The target was a bacterial Htaa domain-containing protein.

Target sequence: MTAGVGPCALPRVGLTWGIKRSFIRYIATLPDGRHAMSEGAHLGETSYFTFPPVPSPDAPQVVRFGGDVRLGGHGGMLDILIAEPWVEMTGSGPILSVVDPTGWPDRSRRIPLAELHLREAEHGLTERRYAATLTGAGAVIFDDHYPPGTELDTLVIE

Starting binder sequence: GYKLHFPKSDDDPVSLAKHFLLKFLRDSKEYLRENGKSDGGIKFPEDSEYSGNEPLEVEMSQEAFDALPKQSQQVFLDITSFLLASQ

Here is the predicted structure of the unmutated complex.
Amino acid sequence: MTAGVGPCALPRVGLTWGIKRSFIRYIATLPDGRHAMSEGAHLGETSYFTFPPVPSPDAPQVVRFGGDVRLGGHGGMLDILIAEPWVEMTGSGPILSVVDPTGWPDRSRRIPLAELHLREAEHGLTERRYAATLTGAGAVIFDDHYPPGTELDTLVIE
Amino acid sequence: GYKLHFPKSDDDPVSLAKHFLLKFLRDSKEYLRENGKSDGGIKFPEDSEYSGNEPLEVEMSQEAFDALPKQSQQVFLDITSFLLASQ
Repeated sequence: MTAGVGPCALPRVGLTWGIKRSFIRYIATLPDGRHAMSEGAHLGETSYFTFPPVPSPDAPQVVRFGGDVRLGGHGGMLDILIAEPWVEMTGSGPILSVVDPTGWPDRSRRIPLAELHLREAEHGLTERRYAATLTGAGAVIFDDHYPPGTELDTLVIE
Repeated sequence: GYKLHFPKSDDDPVSLAKHFLLKFLRDSKEYLRENGKSDGGIKFPEDSEYSGNEPLEVEMSQEAFDALPKQSQQVFLDITSFLLASQ
């Protein structure tokens, strides 16, 4: 029996995130639309993805999640990878970073996908919620289908 | 062939589909050129500033359509069917 629970900062569930609801809904309309989850990412009872927490005891400014989500359609013309999302506290505010898909399957390089804004003002819940807006580097991940500044789904960390 | 007009729309999935259609048409013209085929039957606005909300007019001649791989033909039909059903 271990002496206790994990680190106080470690989320108990992970990161729950729909990425962008309208984009996911579009993929669901495609005859060959698909999504695949790996490395512990999964789809809950709703249409939201959950990325499992990963301990980062030596990096308190970073909250790490594992898991990969791949979205596909249009005979391969749509091919989007979101892997290992991290919430990083930077000097200019929190960001969401992901593995740089251009180096895949190399996981060592990251890009800032979105700028985050904490919305934890809601009463009664212990979860953290971040509003997210797409960065210029993040727009490349979506093959420039959305411009920088596009609002993405809210992140829920619990 | 196909001569299609898609009206102005503020719906995000419609804008996304228009962008996919334009990317598909650009790729299709390149495919035809690389395979020694005429690409003049594929017409679309080449404005790099296209927003997706604006009206969109595209053409795909029957000759051009028939010269594409079957999978590409299906992608074209899938995207345009979505856009037509969204009007």

All structures and changes in binding described here were computed predictions, and none was checked by experiment.

## Candidate 1: K23F+F24Y

Binder K23 and F24, neighbours in helix 1, both rested against target M77. Swapping them for phenylalanine and tyrosine was predicted to be strongly deleterious, so the starting sequence remained the working design. No reliable bound structure emerged, leaving no contacts to explain the loss and no way to assign it to either swap.

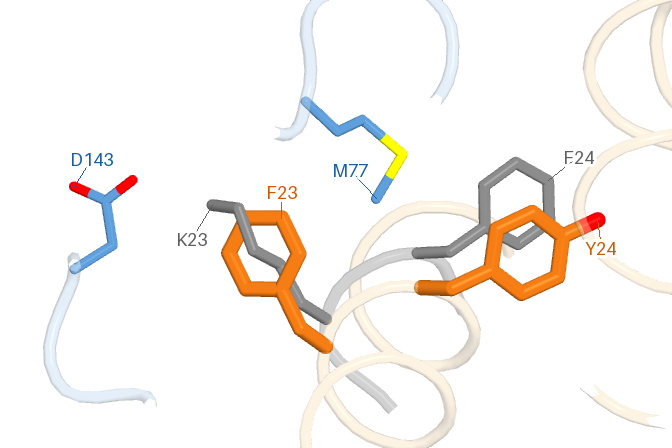
Binder swaps K23F+F24Y beside target M77 and D143, with old side chains in gray, new ones in orange and target residues in blue. These views use one predicted model apiece and draw its polar contacts as dashes; the text counts only contacts that most of the models share.

## Candidate 2: P13Q+L16M

In helix 1, binder P13 touched target Y26, while L16 lay against target F23, Y26 and H145. The pair of swaps was predicted to be neutral and was not kept. Q13 additionally reached target R25, M16 added target Y146, and binder Q71 gained a hydrogen bond to the backbone of target G75. The cost of ordering two more flexible side chains may have offset their wider reach.

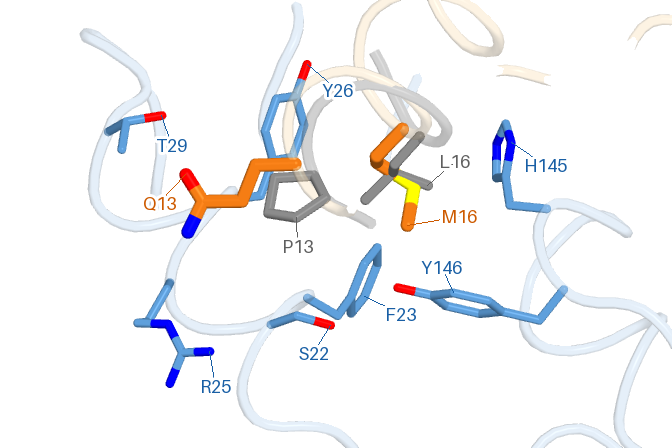
Binder swaps P13Q+L16M among target F23, R25, Y26, H145 and Y146.

## Candidate 3: V75Q

Binder V75, in helix 3, sat against target H74 and was changed to glutamine. The predicted effect was strongly negative, and valine stayed. The binder could no longer be placed with confidence. A longer, polar side chain may have fitted poorly where a compact nonpolar one had met the histidine.

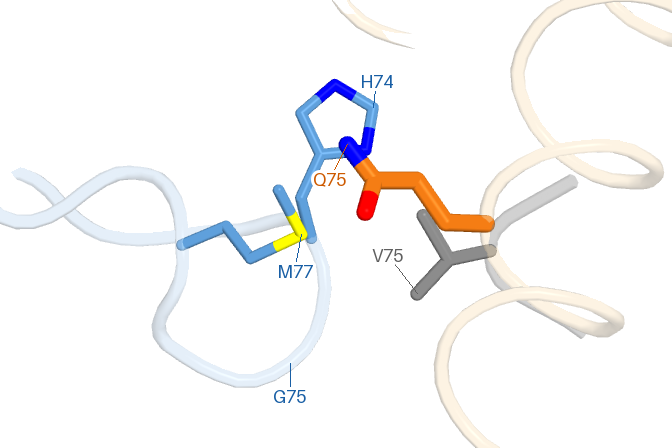
Binder swap V75Q near target H74, G75 and M77.

## Candidate 4: F20T

From helix 1, binder F20 contacted target Y26, H74, M77, L78 and H145. Threonine here was predicted to be highly deleterious and was discarded. There was no dependable model of the complex, but a small polar residue probably could not span the aromatic and aliphatic surfaces that the phenyl ring had covered.

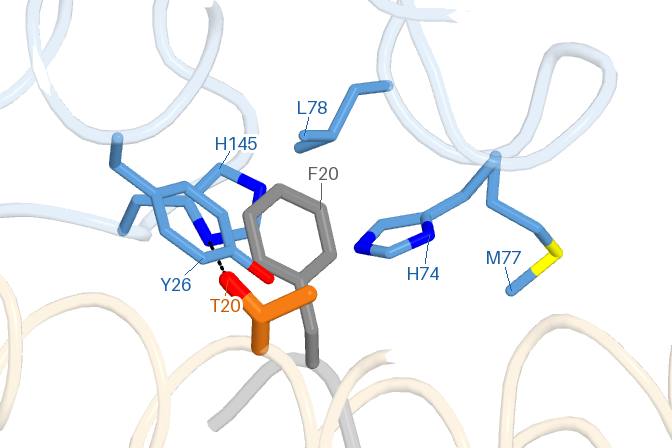
Binder swap F20T amid target Y26, H74, M77, L78 and H145.

## Candidate 5: S15N+F20W

The same binder F20 was enlarged to tryptophan, while S15, a helix 1 residue with no persistent target contact, became asparagine. The predicted effect was large and positive, and this became the working design.

W20 retained target Y26, H74, M77 and L78 and met D143 in place of H145, which binder N15 now grazed. Elsewhere, binder D12 gained a hydrogen bond to target H145, and binder H19 formed hydrogen bonds to the backbone and side chain of target D143. The broader indole may have filled the site better and settled the surrounding polar groups, although neither swap was tested alone.

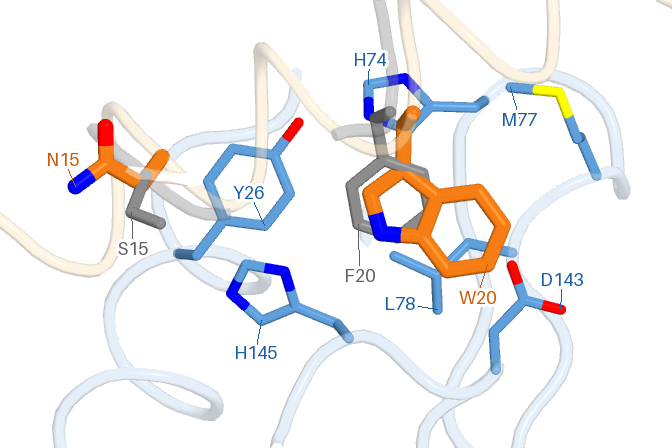
Binder swaps S15N+F20W with target Y26, H74, M77, L78, D143 and H145.

## Candidate 6: L16R+F82Y

Binder L16 nestled against target F23, Y26 and H145, and binder F82, in helix 3, covered target Y26 and T29. Arginine and tyrosine at these positions were together predicted to be strongly deleterious, and neither was adopted. No trustworthy binding arrangement was found. Burying a charge among the rings around position 16 was a plausible cause, but this pair could not separate the two swaps.

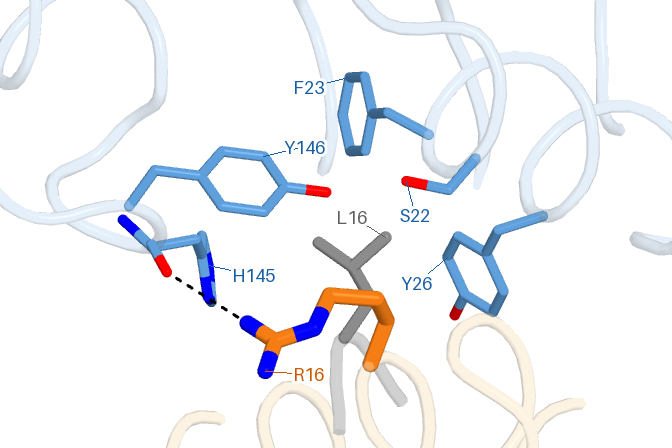
Binder swap L16R facing target F23, Y26, H145 and Y146.

## Candidate 7: N15S+V75T

Binder N15, which only brushed target H145, reverted to serine, and V75, against target H74, became threonine. The predicted effect was sharply negative, leaving the working design unchanged. The complex was too uncertain to show contacts. Since serine had been compatible with the starting interface, suspicion fell on V75T, which kept valine's shape but, like glutamine earlier, added polarity.

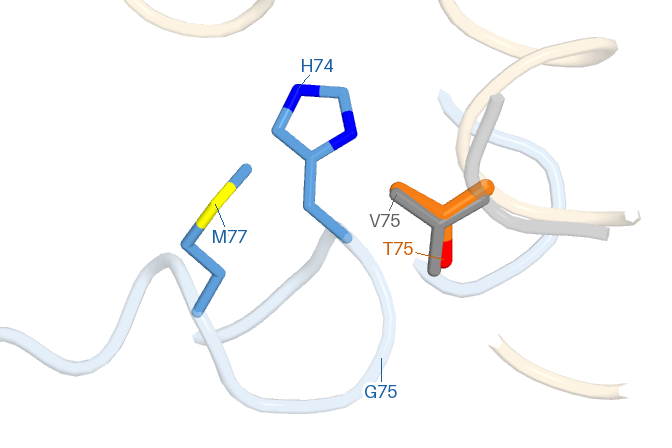
Binder swap V75T next to target H74, G75 and M77.

## Candidate 8: G52Q+E57D

Neither binder G52, in a loop, nor E57, in strand 2, made lasting contact with the target. Changing them to glutamine and aspartate was predicted to be beneficial, and both swaps entered the working design. Q52 lightly touched target H145, while D57 still had no regular target partner. So small a contact did not readily explain the gain, and replacing glycine may also have steadied the loop.

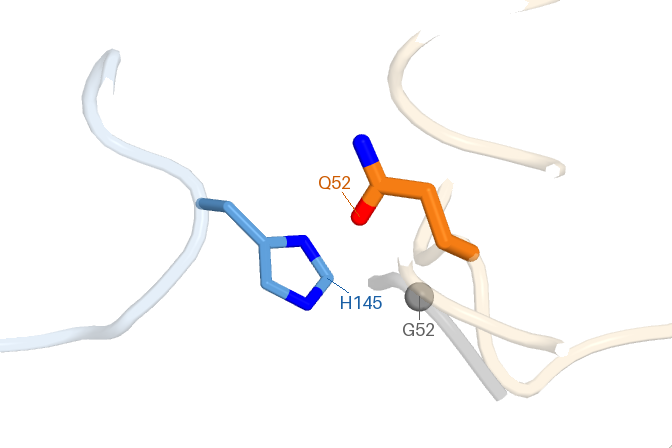
Binder swap G52Q near target H145.

## Candidate 9: Q52Y+D78E

Binder Q52, at the fringe of target H145, became tyrosine. Binder D78 in helix 3, which touched target P31 and lay near the similarly charged target D32, became glutamate. This combination was predicted to be highly deleterious and was dropped.

Y52 pressed more fully against target H145, but binder D12 lost its hydrogen bond to that histidine. E78 kept the same neighbours, including the nearby negative charge. The bulky ring may have disturbed the bonding around target H145, though the longer acid could also have contributed.

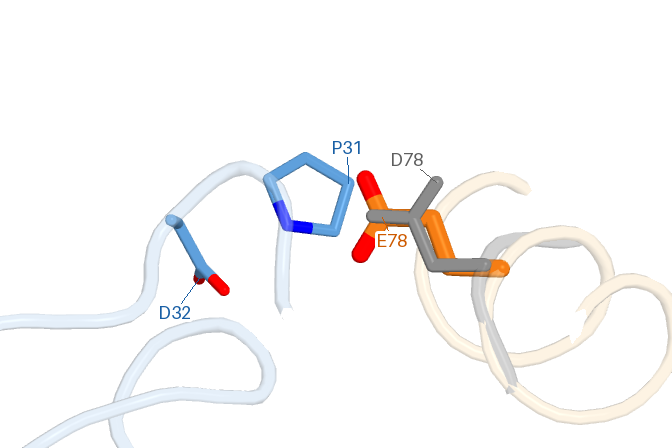
Binder swap D78E beside target P31 and D32.

## Candidate 10: D12S+L16I

Binder D12, in helix 1, hydrogen-bonded to target S22, H145 and Y146, and L16 adjoined target F23, Y26 and H145. With serine and isoleucine in their places, the predicted effect was strongly negative, and both were rejected. I16 kept leucine's partners, but S12 merely skimmed target S22, and binder H19 lost its hydrogen bond to the target D143 side chain. Serine, shorter and uncharged, probably could not sustain the network that aspartate had anchored.

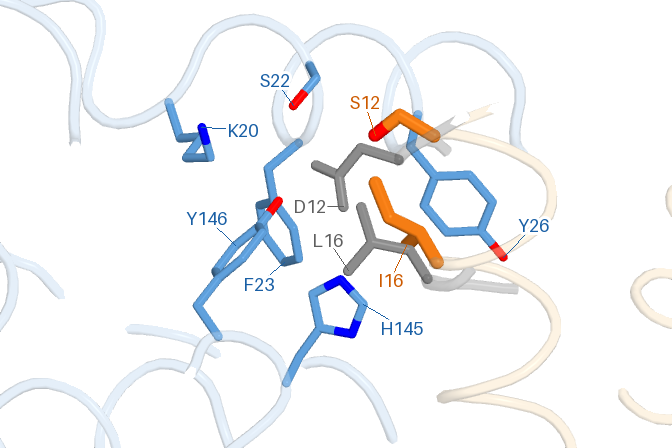
Binder swaps D12S+L16I with target S22, F23, Y26, H145 and Y146.

## Candidate 11: L4F+W20Y

Binder L4, in strand 1, had no consistent target contact, whereas W20 met target Y26, H74, M77, L78 and D143. The swaps to phenylalanine and tyrosine were predicted to be neutral, so the working design stood. Y20 preserved those partners and added a hydrogen bond to target D143. However, binder H19 lost its bond to that side chain, and both H19 and binder K23 stopped packing against it. The gain and losses may have cancelled.

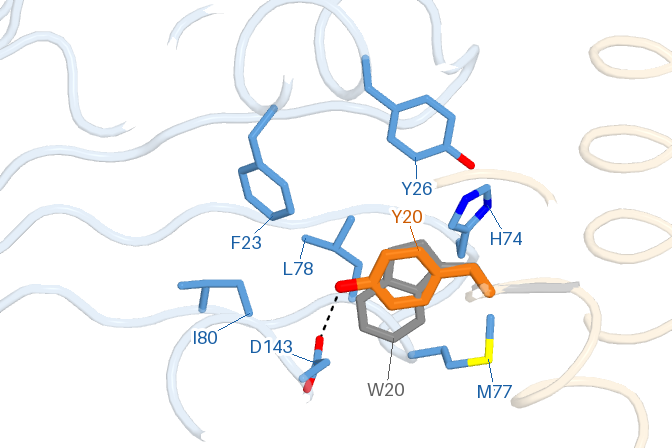
Binder swap W20Y among target Y26, H74, M77, L78 and D143.

## Candidate 12: G40P+F82Y

Binder G40, a loop residue without a stable target contact, became proline, and F82, on target Y26 and T29, became tyrosine. The predicted effect was neutral, and neither swap was carried forward. P40 gained no lasting contact, and Y82 retained phenylalanine's partners. The extra hydroxyl appeared tolerable, which pointed toward L16R as the problem in candidate 6.

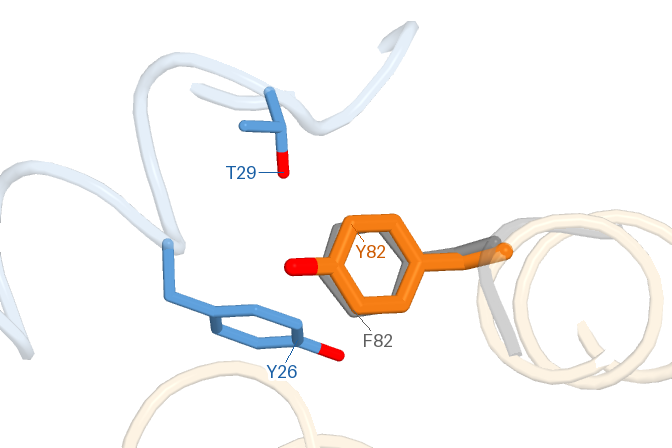
Binder swap F82Y against target Y26 and T29.

## Candidate 13: A17I+F82Y

F82Y was next paired with isoleucine at binder A17, a helix 1 residue that also touched target Y26. The pair was predicted to be severely deleterious and was set aside. It yielded no convincing bound structure. Given the apparent tolerance for Y82, the likelier cause was a branched side chain crowding target Y26 where alanine had placed only a methyl group.

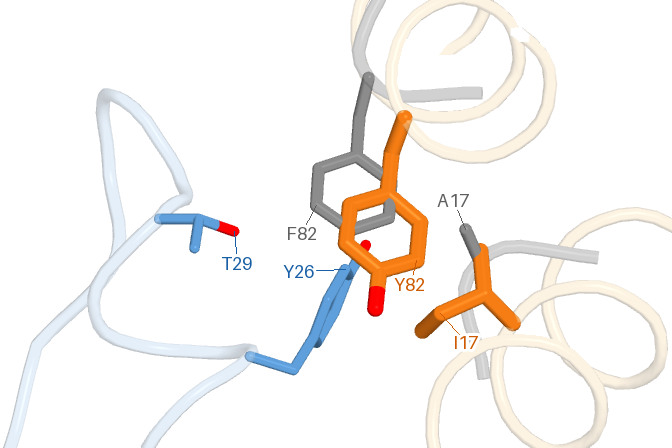
Binder swaps A17I+F82Y around target Y26 and T29.

## Candidate 14: P13H+K23D

Binder P13 lay against target Y26, while K23 by now touched target M77 and formed a salt bridge with target D143. Introducing histidine and aspartate had a large negative predicted effect, and the working design was retained. The binder's placement was unreliable. Reversing the charge at position 23 would be expected to repel target D143, although a contribution from histidine could not be excluded.

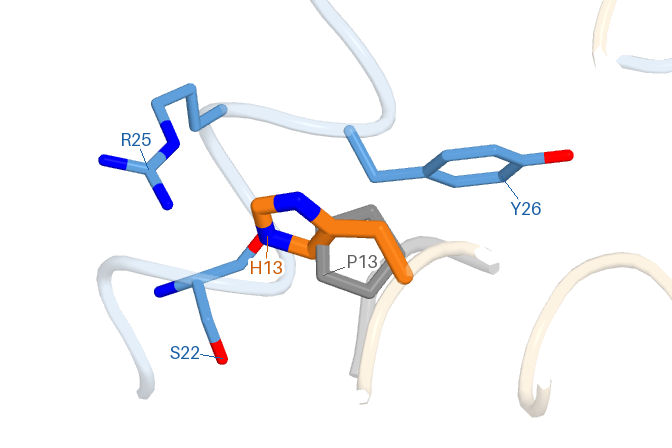
Binder swap P13H near target S22, R25 and Y26.

## Candidate 15: D78Y+I79T

In helix 3, binder D78 touched target P31 close to target D32, and I79 leaned on target H74. Swapping them for tyrosine and threonine was predicted to be deleterious, and they were not kept.

Y78 nevertheless contacted target L30, P31, D32 and H74, hydrogen-bonding to D32 and to both the side chain and backbone of H74. Binder T79 still touched that histidine. These richer contacts did not account for the decline, which might have reflected the loss of isoleucine's nonpolar bulk.

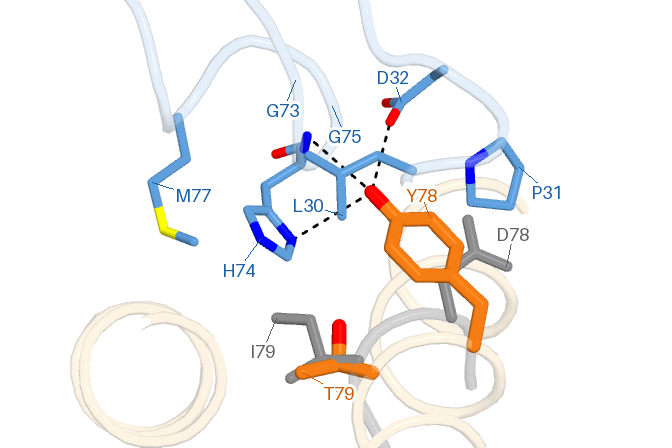
Binder swaps D78Y+I79T alongside target L30, P31, D32 and H74.

## Candidate 16: F24D

Binder F24, whose ring met target M77, was changed to aspartate. The swap was predicted to be neutral, and phenylalanine remained. D24 still touched target M77, and binder Q71 picked up a contact with target G75. Tolerance of such different chemistry suggested that position 24 lay at a forgiving edge of the interface.

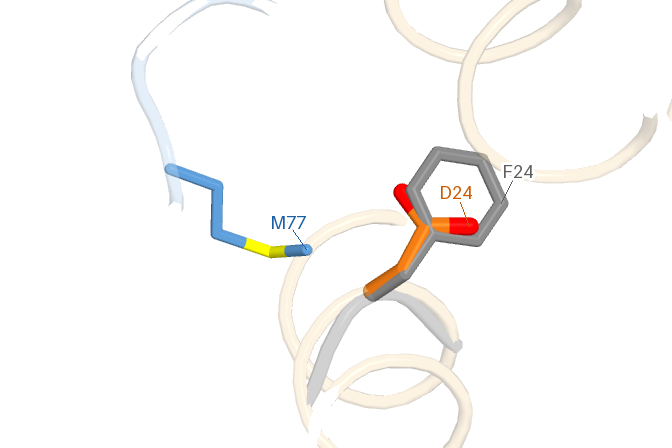
Binder swap F24D beside target M77.

## Candidate 17: P13M

Binder P13, which contacted only target Y26, became methionine. The predicted effect was positive, and the swap joined the working design. M13 extended across target S22, R25 and Y26. Its long nonpolar side chain probably covered this surface better than proline. Glutamine and histidine had brought no predicted gain here, but each had been accompanied by a second swap.

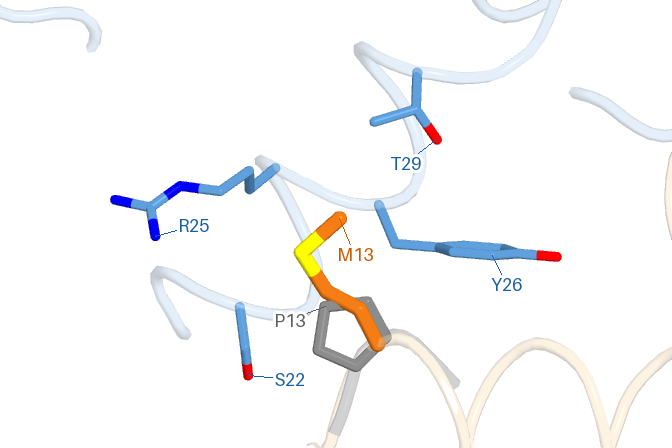
Binder swap P13M with target S22, R25, Y26 and T29.

## The final design

Candidate 17 was the best overall. It carried P13M+S15N+F20W+G52Q+E57D, had a confidently modelled interface, and showed a large predicted improvement over the start.

Final binder sequence: GYKLHFPKSDDDMVNLAKHWLLKFLRDSKEYLRENGKSDGGIKFPEDSEYSQNEPLDVEMSQEAFDALPKQSQQVFLDITSFLLASQ

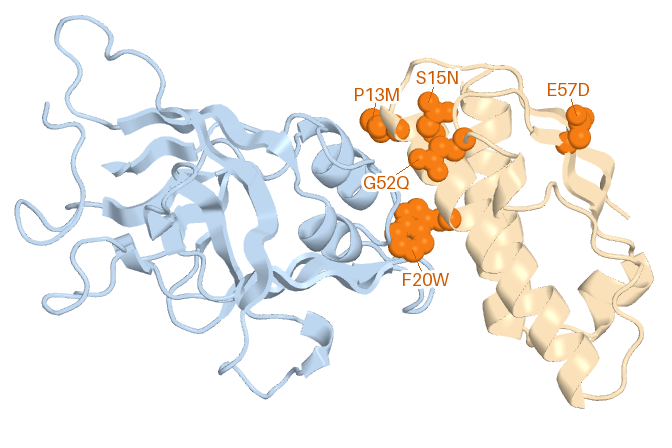
The final complex, with the target in pale blue, the binder in pale orange and the side chains changed from the start as orange spheres.

## What the predictions favored

Binder helix 1 carried most of the interface. The predictions favored a large aromatic residue at position 20, tryptophan or tyrosine, against target Y26, H74, M77 and L78. Around target Y26, they supported methionine at binder position 13, leucine or a similar nonpolar residue at 16, and a small side chain at 17.

Polar contacts framed this patch. Binder D12 bonded to target S22, H145 and Y146, while binder H19 and the positive K23 engaged target D143. In the final model, binder Q52 also hydrogen-bonded to target H145. In helix 3, the preferred residues were nonpolar V75 and I79 against target H74, and an aromatic ring at 82 over target Y26 and T29. Binder position 24 appeared permissive.

The clearest swaps to avoid were F20T and V75Q, each tested alone. Paired swaps also argued against shortening binder D12, charging position 16, enlarging 17, making 23 acidic, or adding polarity at 75 and 79. Extra contacts did not by themselves improve predicted binding, and the favored designs combined close packing with intact polar bonds to target D143 and H145.